The target is a guanylate cyclase domain-containing protein from the Terrabacteria group, possibly just one domain of it.

Target sequence: MTDIEASTALLRHLGDRYGDLLNDVRGIVRQAVVQAGGREVDAHADEFFAVFARSGAAIEATVAVQRTLSERAWPDGLDVRVRAGIHSGRPTLTETGYIGMTVHTVARVCSAGHGGQILVSGETKASIEGSLPAGVRFHSLGEHRLRGLTHGETLFQVMAEGLLADFPPLRTLPAR

Starting nanobody, numbered sequentially along the chain: EVQLVESGGGLVQAGGSLRLSCVASGITVKFLRVAWYRQPPGNERDWVATIGPETTKYADSVKGRFTVSRDNAKNTLYLQMNSLEPEDTATYYCWDITNDIWGQGTLVTVSS

This is the structural model for those sequences.
């Protein structure tokens, strides 16, 4: 799952040009999802949701997204960044899309990060251990409390060449 | 609580140099994405430069003459303006993109 960091500020500042920016971001995300063999589930406003059969494919897609966004020229040098979250589980498919705690969890993982950051849950890290895409590493950020979840989540940052590595503290609830 | 305060504006002769400061409070500049804009008298704001954690971009009209920089120890961003021309006369603003916070502006007047 991805969304655009500071989308409201960008909309207010760019006005009519924001629509083109949003379409460019969606195009980048769609291309990366298709190239990694994923499936677009939903895209509205600045949010994008896709599913992958393999956690490694989701990581490949999100690394490709962050690299492409970082290399692209944006209006006024305003580097457009997305927050990206990956979670692994078995969501329920309906006629209107995927539902369940897996969907809520990935949304909270995504919103805990910063623009240019890729976060994965402990479930995702466990599912790809030993089959990590080339040039990708995990950095543990420890256990965090996420809004609307009763259990803490262990979160990991995806590290790869060409990605930002240093970020502020995660956007999570205070420890108890 | 996040605040940006510009300073360092003033009157300078064409060909001269001036350094503007953008002092941040309530947030660490290390992680900020900040854009400098200028508003000439009676005109719209024009983009000048943008500095992020690892990147810096410049408008074509200022490339080679202006430099943005970051001093994490002083929690301050700088706009170094060299080879100033009368058309650089404007109020200069810094904008924190993530928090949508503008400074109050600092006036630069370049005389011929």
């Amino acid at each position: 799952m991805t969304d655009i960091e500071a989308s409201t500020a960008l909309l207010r500042h760019l006005g009519d040009r924001y629509g083109d920016l949003l379409n460019d971001v969606r195009g980048i995300v769609r291309q990366a999802v298709v190239q990694a063999g994923g499936r677009e589930v939903d895209a509205h406003a600045d949010e994008f949701f896709a599913v992958f059969a393999r956690s490694g494919a989701a990581i490949e897609a999100t690394v490709a997204v962050q690299r492409t966004l970082s290399e692209r020229a944006w209006p006024d040098g305003l580097d457009v960044r997305v927050r990206a979250g990956i979670h692994s589980g078995r969501p329920t498919l309906t006629e209107t899309g995927y539902i369940g705690m897996t969907v809520h969890t990935v949304a909270r993982v995504c919103s805990a990060g910063h623009g240019g950051q890729i976060l994965v849950s402990g479930e995702t890290k466990a599912s790809i251990e030993g089959s990590l895409p080339a040039g990708v590493r995990f950095h543990s950020l420890g256990e965090h409390r996420l809004r609307g979840l009763t259990h803490g989540e262990t979160l990991f940052q995806v590290m790869a060449e060409g990605l930002l590595a240093d970020f502020p503290p995660l956007r999570t609830l205070p420890a108890r | 609580e996040v605040q940006l305060v510009e300073s360092g504006g003033g009157l300078v002769q064409a060909g001269g140099s001036l350094r503007l400061s953008c002092v941040a409070s309530g947030i660490t500049v290390k992680f900020l994405r900040v854009a400098w804009y200028r508003q000439p008298p009676g005109n719209e704001r024009d983009w000048v430069a943008t500095i992020g954690p690892e990147t810096t971009k410049y408008a074509d009209s200022v490339k080679g003459r202006f430099t943005v920089s970051r001093d994490n120890a002083k929690n301050t961003l700088y706009l170094q303006m060299n080879s100033l021309e009368p058309e650089d006369t404007a109020t200069y603003y810094c904008w924190d993109i993530t928090n949508d916070i503008w400074g109050q502006g600092t006036l630069v007047t370049v005389s011929s």

All structures and binding outcomes here are computed predictions, and none has been measured.

In the nanobody, K30 in CDR1 forms a salt bridge with target D166, K57 in CDR2 lies against target G77, and W95 in CDR3 covers target A9, H13 and L78. Which way does predicted binding move with K30N, K57N and W95S?

Sharply downward, so the starting design remains the parent. The candidate has no reliable placement on the target. Losing a large aromatic surface or a charge pair could be responsible, but the substitutions cannot be judged separately.

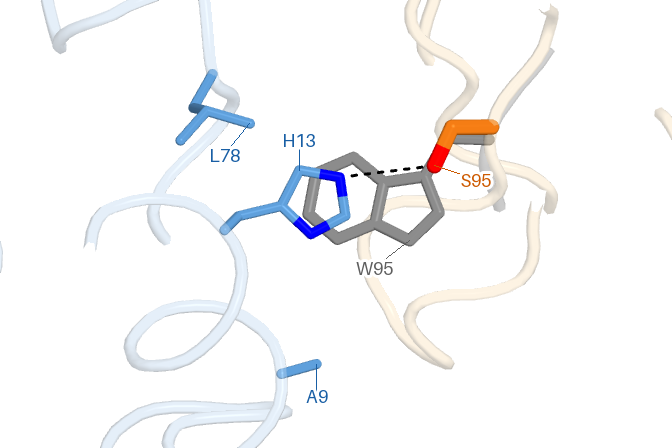
W95S beside target A9, H13 and L78, with the old side chain gray, the new one orange and target residues blue. Throughout, dashed lines are the polar contacts of just the one model drawn; some don't hold up in repeat predictions, and the text doesn't count them.

Nanobody R33 in CDR1 pairs with target E5, hydrogen-bonds to the backbone of D79 and rests against the similarly charged R81. True or false: R33K is predicted to favor binding over the parent?

False; binding looks unaffected, and the parent stays. Lysine keeps the salt bridge and backbone bond, and leans on D79 instead of R81. Nanobody T55 loses a hydrogen bond to target D79, and W95 loses touch with target L78. Preserving the positive charge probably preserves what matters most.

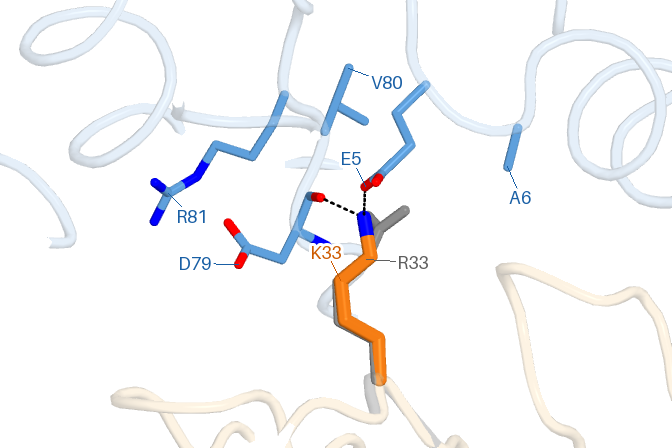
R33K with target E5, D79 and R81.

Nanobody P53 in CDR2 only grazes target R81. If you are considering ordering P53I, should you expect it to bind better or worse than the parent?

Better, and this candidate becomes the parent. Isoleucine reaches target L164, and nanobody R33 settles against target D79, although the same T55 and W95 contacts disappear. A branched hydrocarbon meeting an exposed leucine plausibly buries more nonpolar surface.

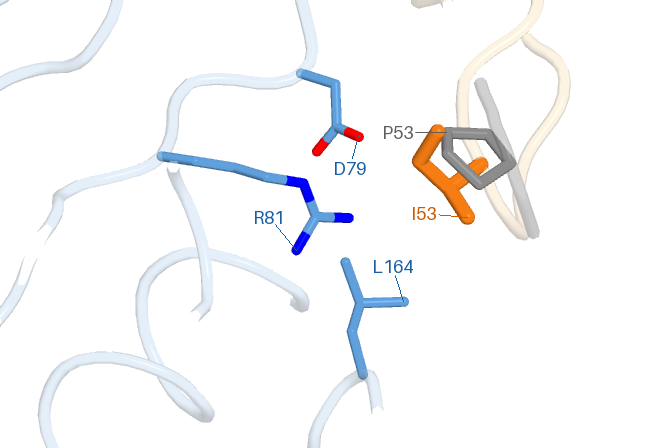
P53I with target D79, R81 and L164.

Nanobody R33 now engages target E5 and D79, while I97 in CDR3 sits on target L78. Do R33K and I97L together weaken predicted binding?

No, they strengthen it, and both are carried forward. Lysine keeps arginine's partners, while leucine shifts to target A6 and L10. Nanobody I53 gains a backbone hydrogen bond to target D79, and T98 eases away from target E5. Since R33K alone was neutral on an earlier parent, the leucine's fit is the likelier cause, though it is not tested alone.

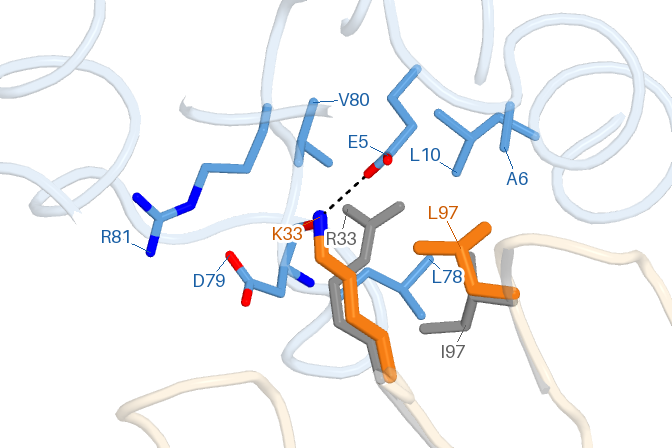
R33K and I97L with target E5, A6, L10, L78 and D79.

Nanobody F31 in CDR1 lies across target D166, F167 and P168. T50 in CDR2 hydrogen-bonds to the backbone of target D76 and touches G77. In which direction do F31Y and T50I take predicted binding?

Steeply down, and neither is kept. No dependable binding arrangement emerges. Isoleucine lacks the hydroxyl for threonine's hydrogen bond, which offers one explanation, but this pair alone cannot assign the blame.

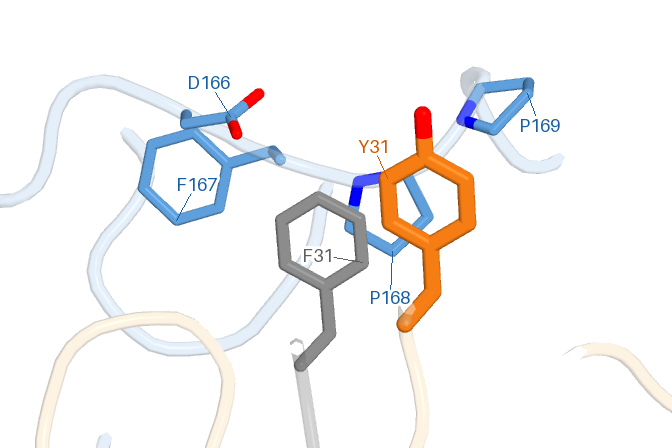
F31Y with target D166, F167 and P168.

Nanobody T50 holds the target loop at D76 and G77, and T98 in CDR3 brushes target E5, A6 and R171. True or false: the prediction favors T50F with T98S over the parent?

False; predicted binding falls, and the parent stands. Phenylalanine spreads over target G77, L78 and D79 but loses the bond to D76, while serine remains peripheral. Nanobody K33 loses its hold on target D79, which T55 now hydrogen-bonds to. The bulky ring may unsettle this loop, though T98S could contribute.

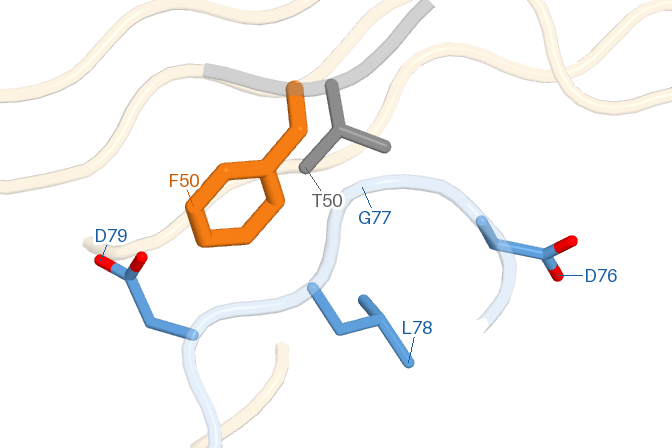
T50F with target D76, G77, L78 and D79.

Nanobody K57 rests on target G77. Would a K57R candidate be expected to bind better or worse than the parent?

Neither; it is about the same and is not adopted. Arginine touches the same glycine and finds no new partner, so exchanging one long, positive side chain for another appears to matter little.

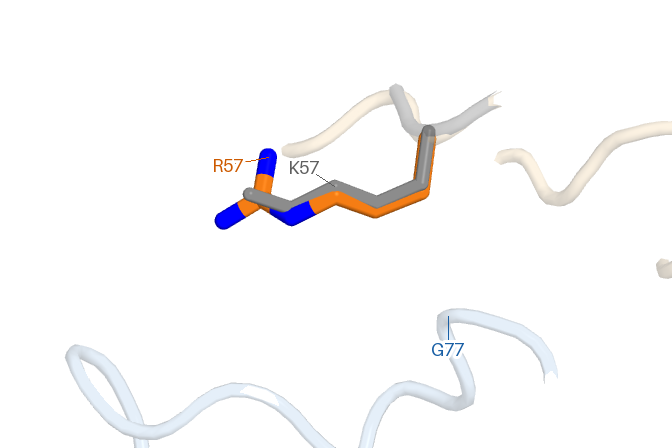
K57R beside target G77.

Nanobody E54 in CDR2 lies against target L164. Does E54F weaken predicted binding?

Yes, greatly, so glutamate stays. Phenylalanine still touches L164, but nanobody K33 and I53 both lose hydrogen bonds to target D79, even as K33 gains a salt bridge with it. An aromatic ring might seem a natural partner for leucine, yet here it may shift CDR2 and disturb the neighboring polar contacts.

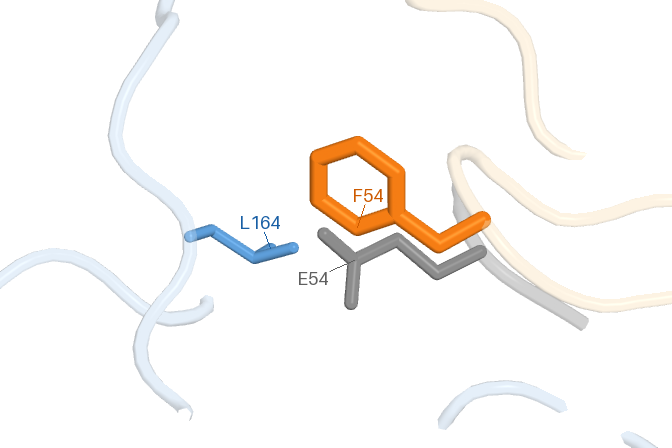
E54F beside target L164.

Nanobody T50 hydrogen-bonds to the backbone of target D76, next to G77. What does T50R do to predicted binding?

It deteriorates badly, and the parent is unchanged. The candidate cannot be placed on the target with confidence. Despite the nearby target aspartates, arginine is probably too long for this spot. Together with the isoleucine and phenylalanine candidates, this suggests a need for a small hydrogen-bonding side chain.

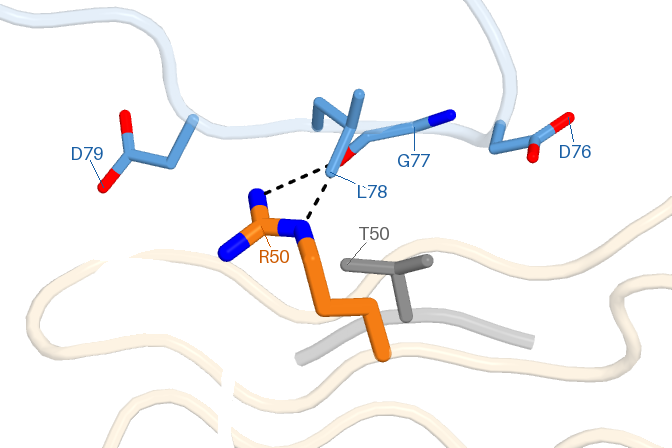
T50R with target D76, G77, L78 and D79.

Nanobody T98 makes only glancing contact with target E5, A6 and R171. True or false: T98I favors predicted binding relative to the parent?

True, and it joins the parent. Isoleucine sits against target E5, and nanobody K33 adds a salt bridge to target D79. The larger nonpolar group may cover the glutamate's hydrocarbon stem and help steady the charge network beside it.

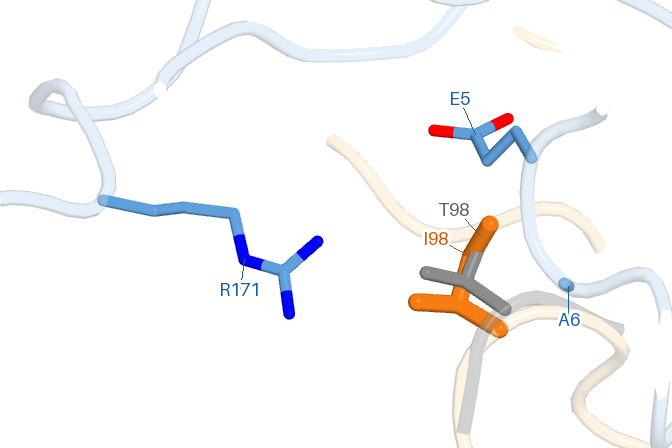
T98I with target E5, A6 and R171.

Nanobody K33 now bridges target E5 and D79, close to R81. I53 touches target L164 and bonds through its backbone to D79. Before ordering K33D with I53M, would you expect better or worse binding?

Worse; predicted binding drops, and both are discarded. Aspartate pairs with target R81 but faces the negative charges of E5 and D79. Methionine keeps the L164 contact without the backbone bond, while nanobody T55 bonds to target D79. The charge reversal probably costs more than it earns, although methionine may share responsibility.

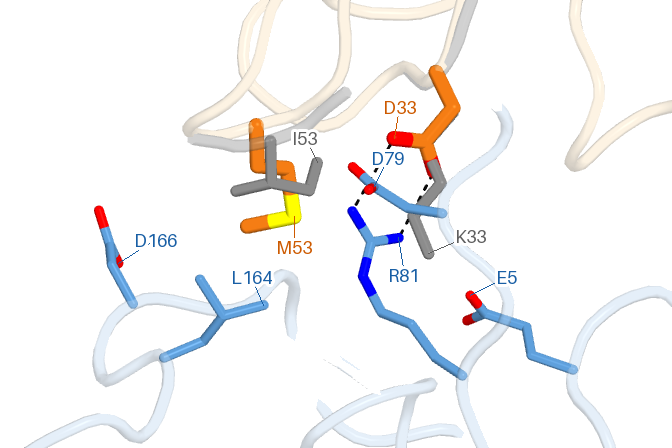
K33D and I53M with target E5, D79, R81 and L164.

Nanobody K33 pairs with target E5 and D79, and A35 in CDR1 just reaches target L78. D100 in CDR3 touches target A9 and forms a salt bridge with R12. Do K33R, A35R and D100N weaken predicted binding?

Yes, severely, and none is retained. No trustworthy complex is predicted. Arginine was tolerated at nanobody position 33 earlier, so crowding at 35 or the loss of charge at 100 is a more plausible cause.

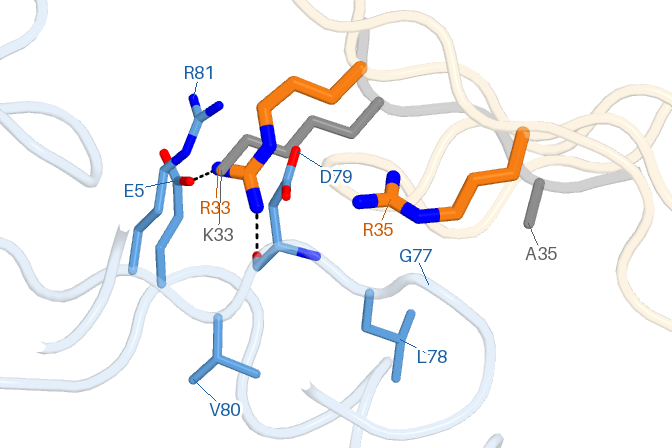
K33R and A35R with target E5, L78, D79 and R81.

Nanobody G52 in CDR2 skims target D79, and I98 rests on target E5. Which direction does predicted binding take with G52Q and I98N?

Far downward, leaving the parent in place. Glutamine presses on target D79, and nanobody K33 loses its contacts with that residue, while T55 gains a hydrogen bond to it. Asparagine only brushes target E5 and A6. Crowding at D79 and lost cover over E5 may both contribute.

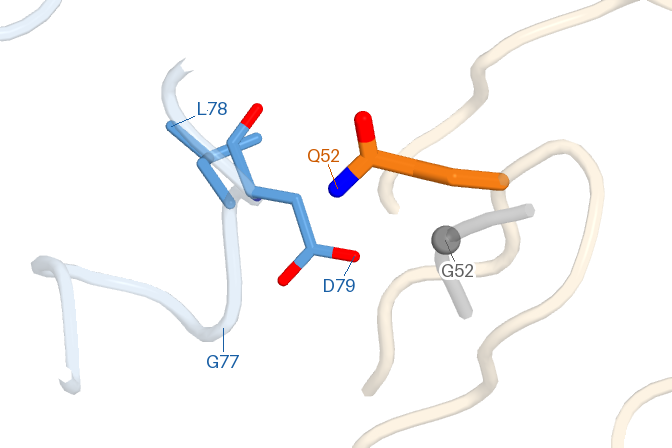
G52Q with target G77, L78 and D79.

The ring of nanobody F31 spans target D166, F167 and P168. True or false: F31L is expected to favor binding?

False; it is strongly disfavored in the prediction, so phenylalanine stays. Leucine still reaches target F167 and P168 but no longer D166. Being hydrophobic is apparently not enough, and a broad, flat ring probably fits this loop better.

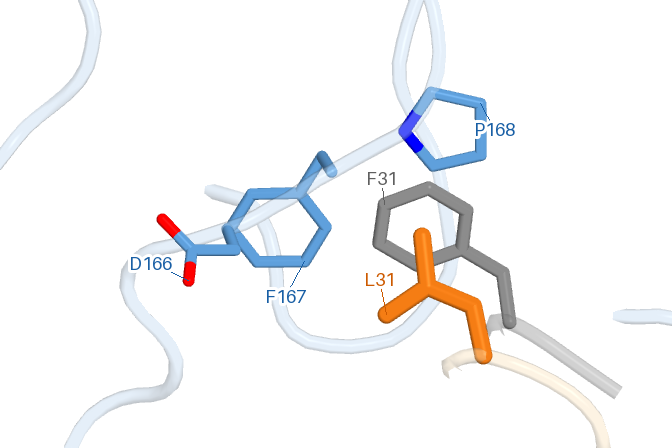
F31L with target D166, F167 and P168.

Nanobody I53 contacts target L164 and D79, while I98 lies on target E5. Would an order of I53P with I98A be expected to bind better or worse than the parent?

Much worse, and the parent is kept. Proline makes no lasting contact, alanine only grazes target A6, and nanobody K33 loses its salt bridge to target D79. Both isoleucines improved the prediction when introduced singly, so removing their packing is a likely cause.

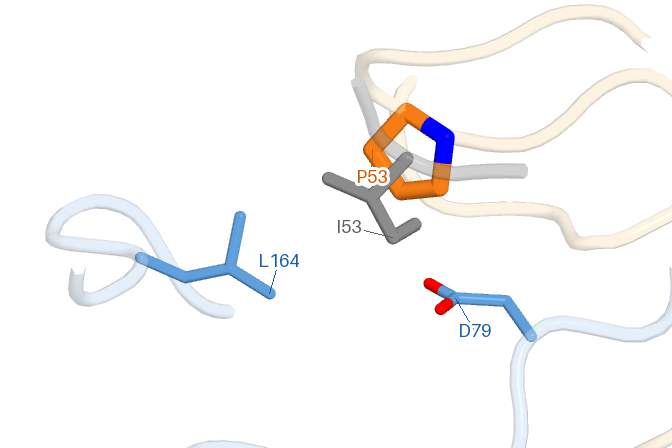
I53P with target D79 and L164.

Nanobody F31 covers target D166 through P168, and K57 touches target G77. Do F31Y and K57G weaken predicted binding?

No, it looks unaffected, and the parent remains. Tyrosine preserves the ring's contacts and adds a hydrogen bond to target D166, while glycine makes no stable contact. Unless the effects cancel, position 31 accepts either ring and the lysine is dispensable. This also points toward T50I as the trouble in the earlier F31Y candidate.

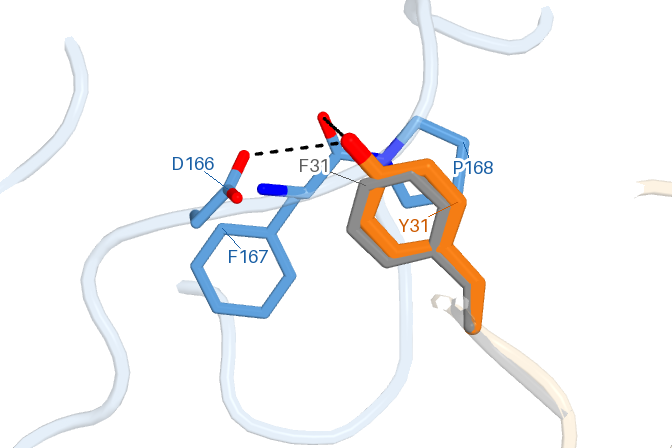
F31Y with target D166, F167 and P168.

Nanobody T28 and L32 in CDR1 have no persistent target contact, and T55 in CDR2 only skims target D79. How does predicted binding change with T28N, L32A and T55I?

It improves, and all three are carried forward. Isoleucine packs against target D79, while the new asparagine and alanine stay out of contact. T55I offers the most direct explanation, but the others could affect the shape of CDR1, and none is tested alone.

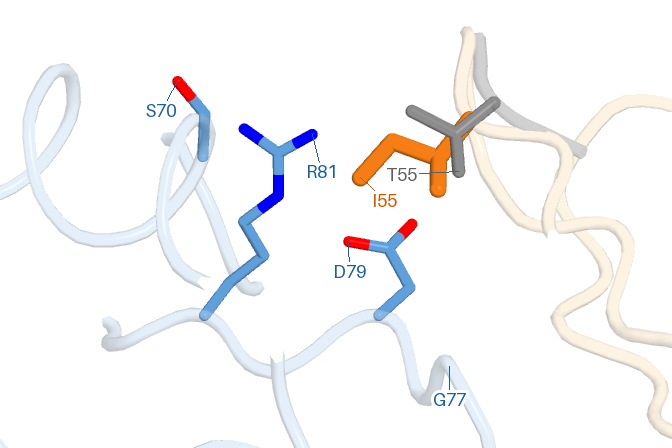
T55I with target S70, G77, D79 and R81.

This last candidate is the best overall. It carries T28N, L32A, R33K, P53I, T55I, I97L and T98I, and is predicted to bind far better than the starting nanobody, with a confidently modelled interface.

Final sequence: EVQLVESGGGLVQAGGSLRLSCVASGINVKFAKVAWYRQPPGNERDWVATIGIEITKYADSVKGRFTVSRDNAKNTLYLQMNSLEPEDTATYYCWDLINDIWGQGTLVTVSS

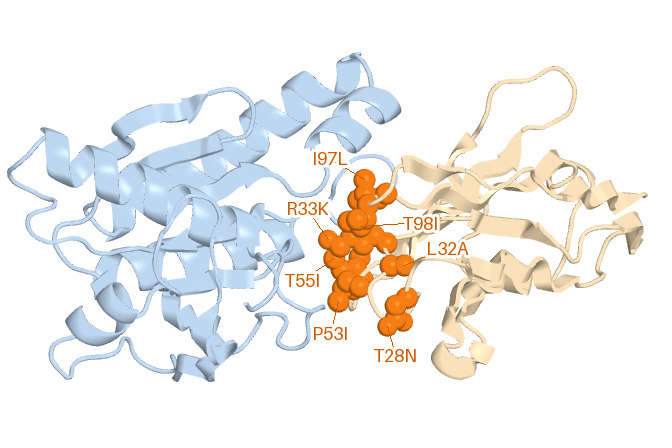
The final complex, with the target pale blue, the nanobody pale orange and side chains that differ from the start shown as orange spheres.

For this target, the predictions favor a positive side chain at nanobody position 33, between target E5 and D79, and an aromatic ring at 31, over target D166 through P168. They favor small threonine at 50 for bonding to the target's D76 backbone. Around these they favor branched nonpolar residues: isoleucine at 53 against target L164 and at 98 against E5, and, less certainly, isoleucine at 55 against D79 and leucine at 97 against A6 and L10.

The modelled interface also rests on nanobody Y37, W47, W95 and W102, which meet target H13 or the D76–G77 loop, and on salt bridges from nanobody K30 to target D166 and nanobody D100 to target R12. None of these is tested individually, so keeping them is the cautious choice. Nanobody position 57 appears tolerant.

The predictions argue against bulk or loss of the hydroxyl at nanobody position 50, phenylalanine in place of glutamate at 54, and leucine at 31. Combined substitutions also caution against a negative charge at 33, large side chains at 35 or 52, and small or polar ones at 98. Added packing seems to help most when it leaves the hydrogen bonds to the target's D76–D79 loop intact.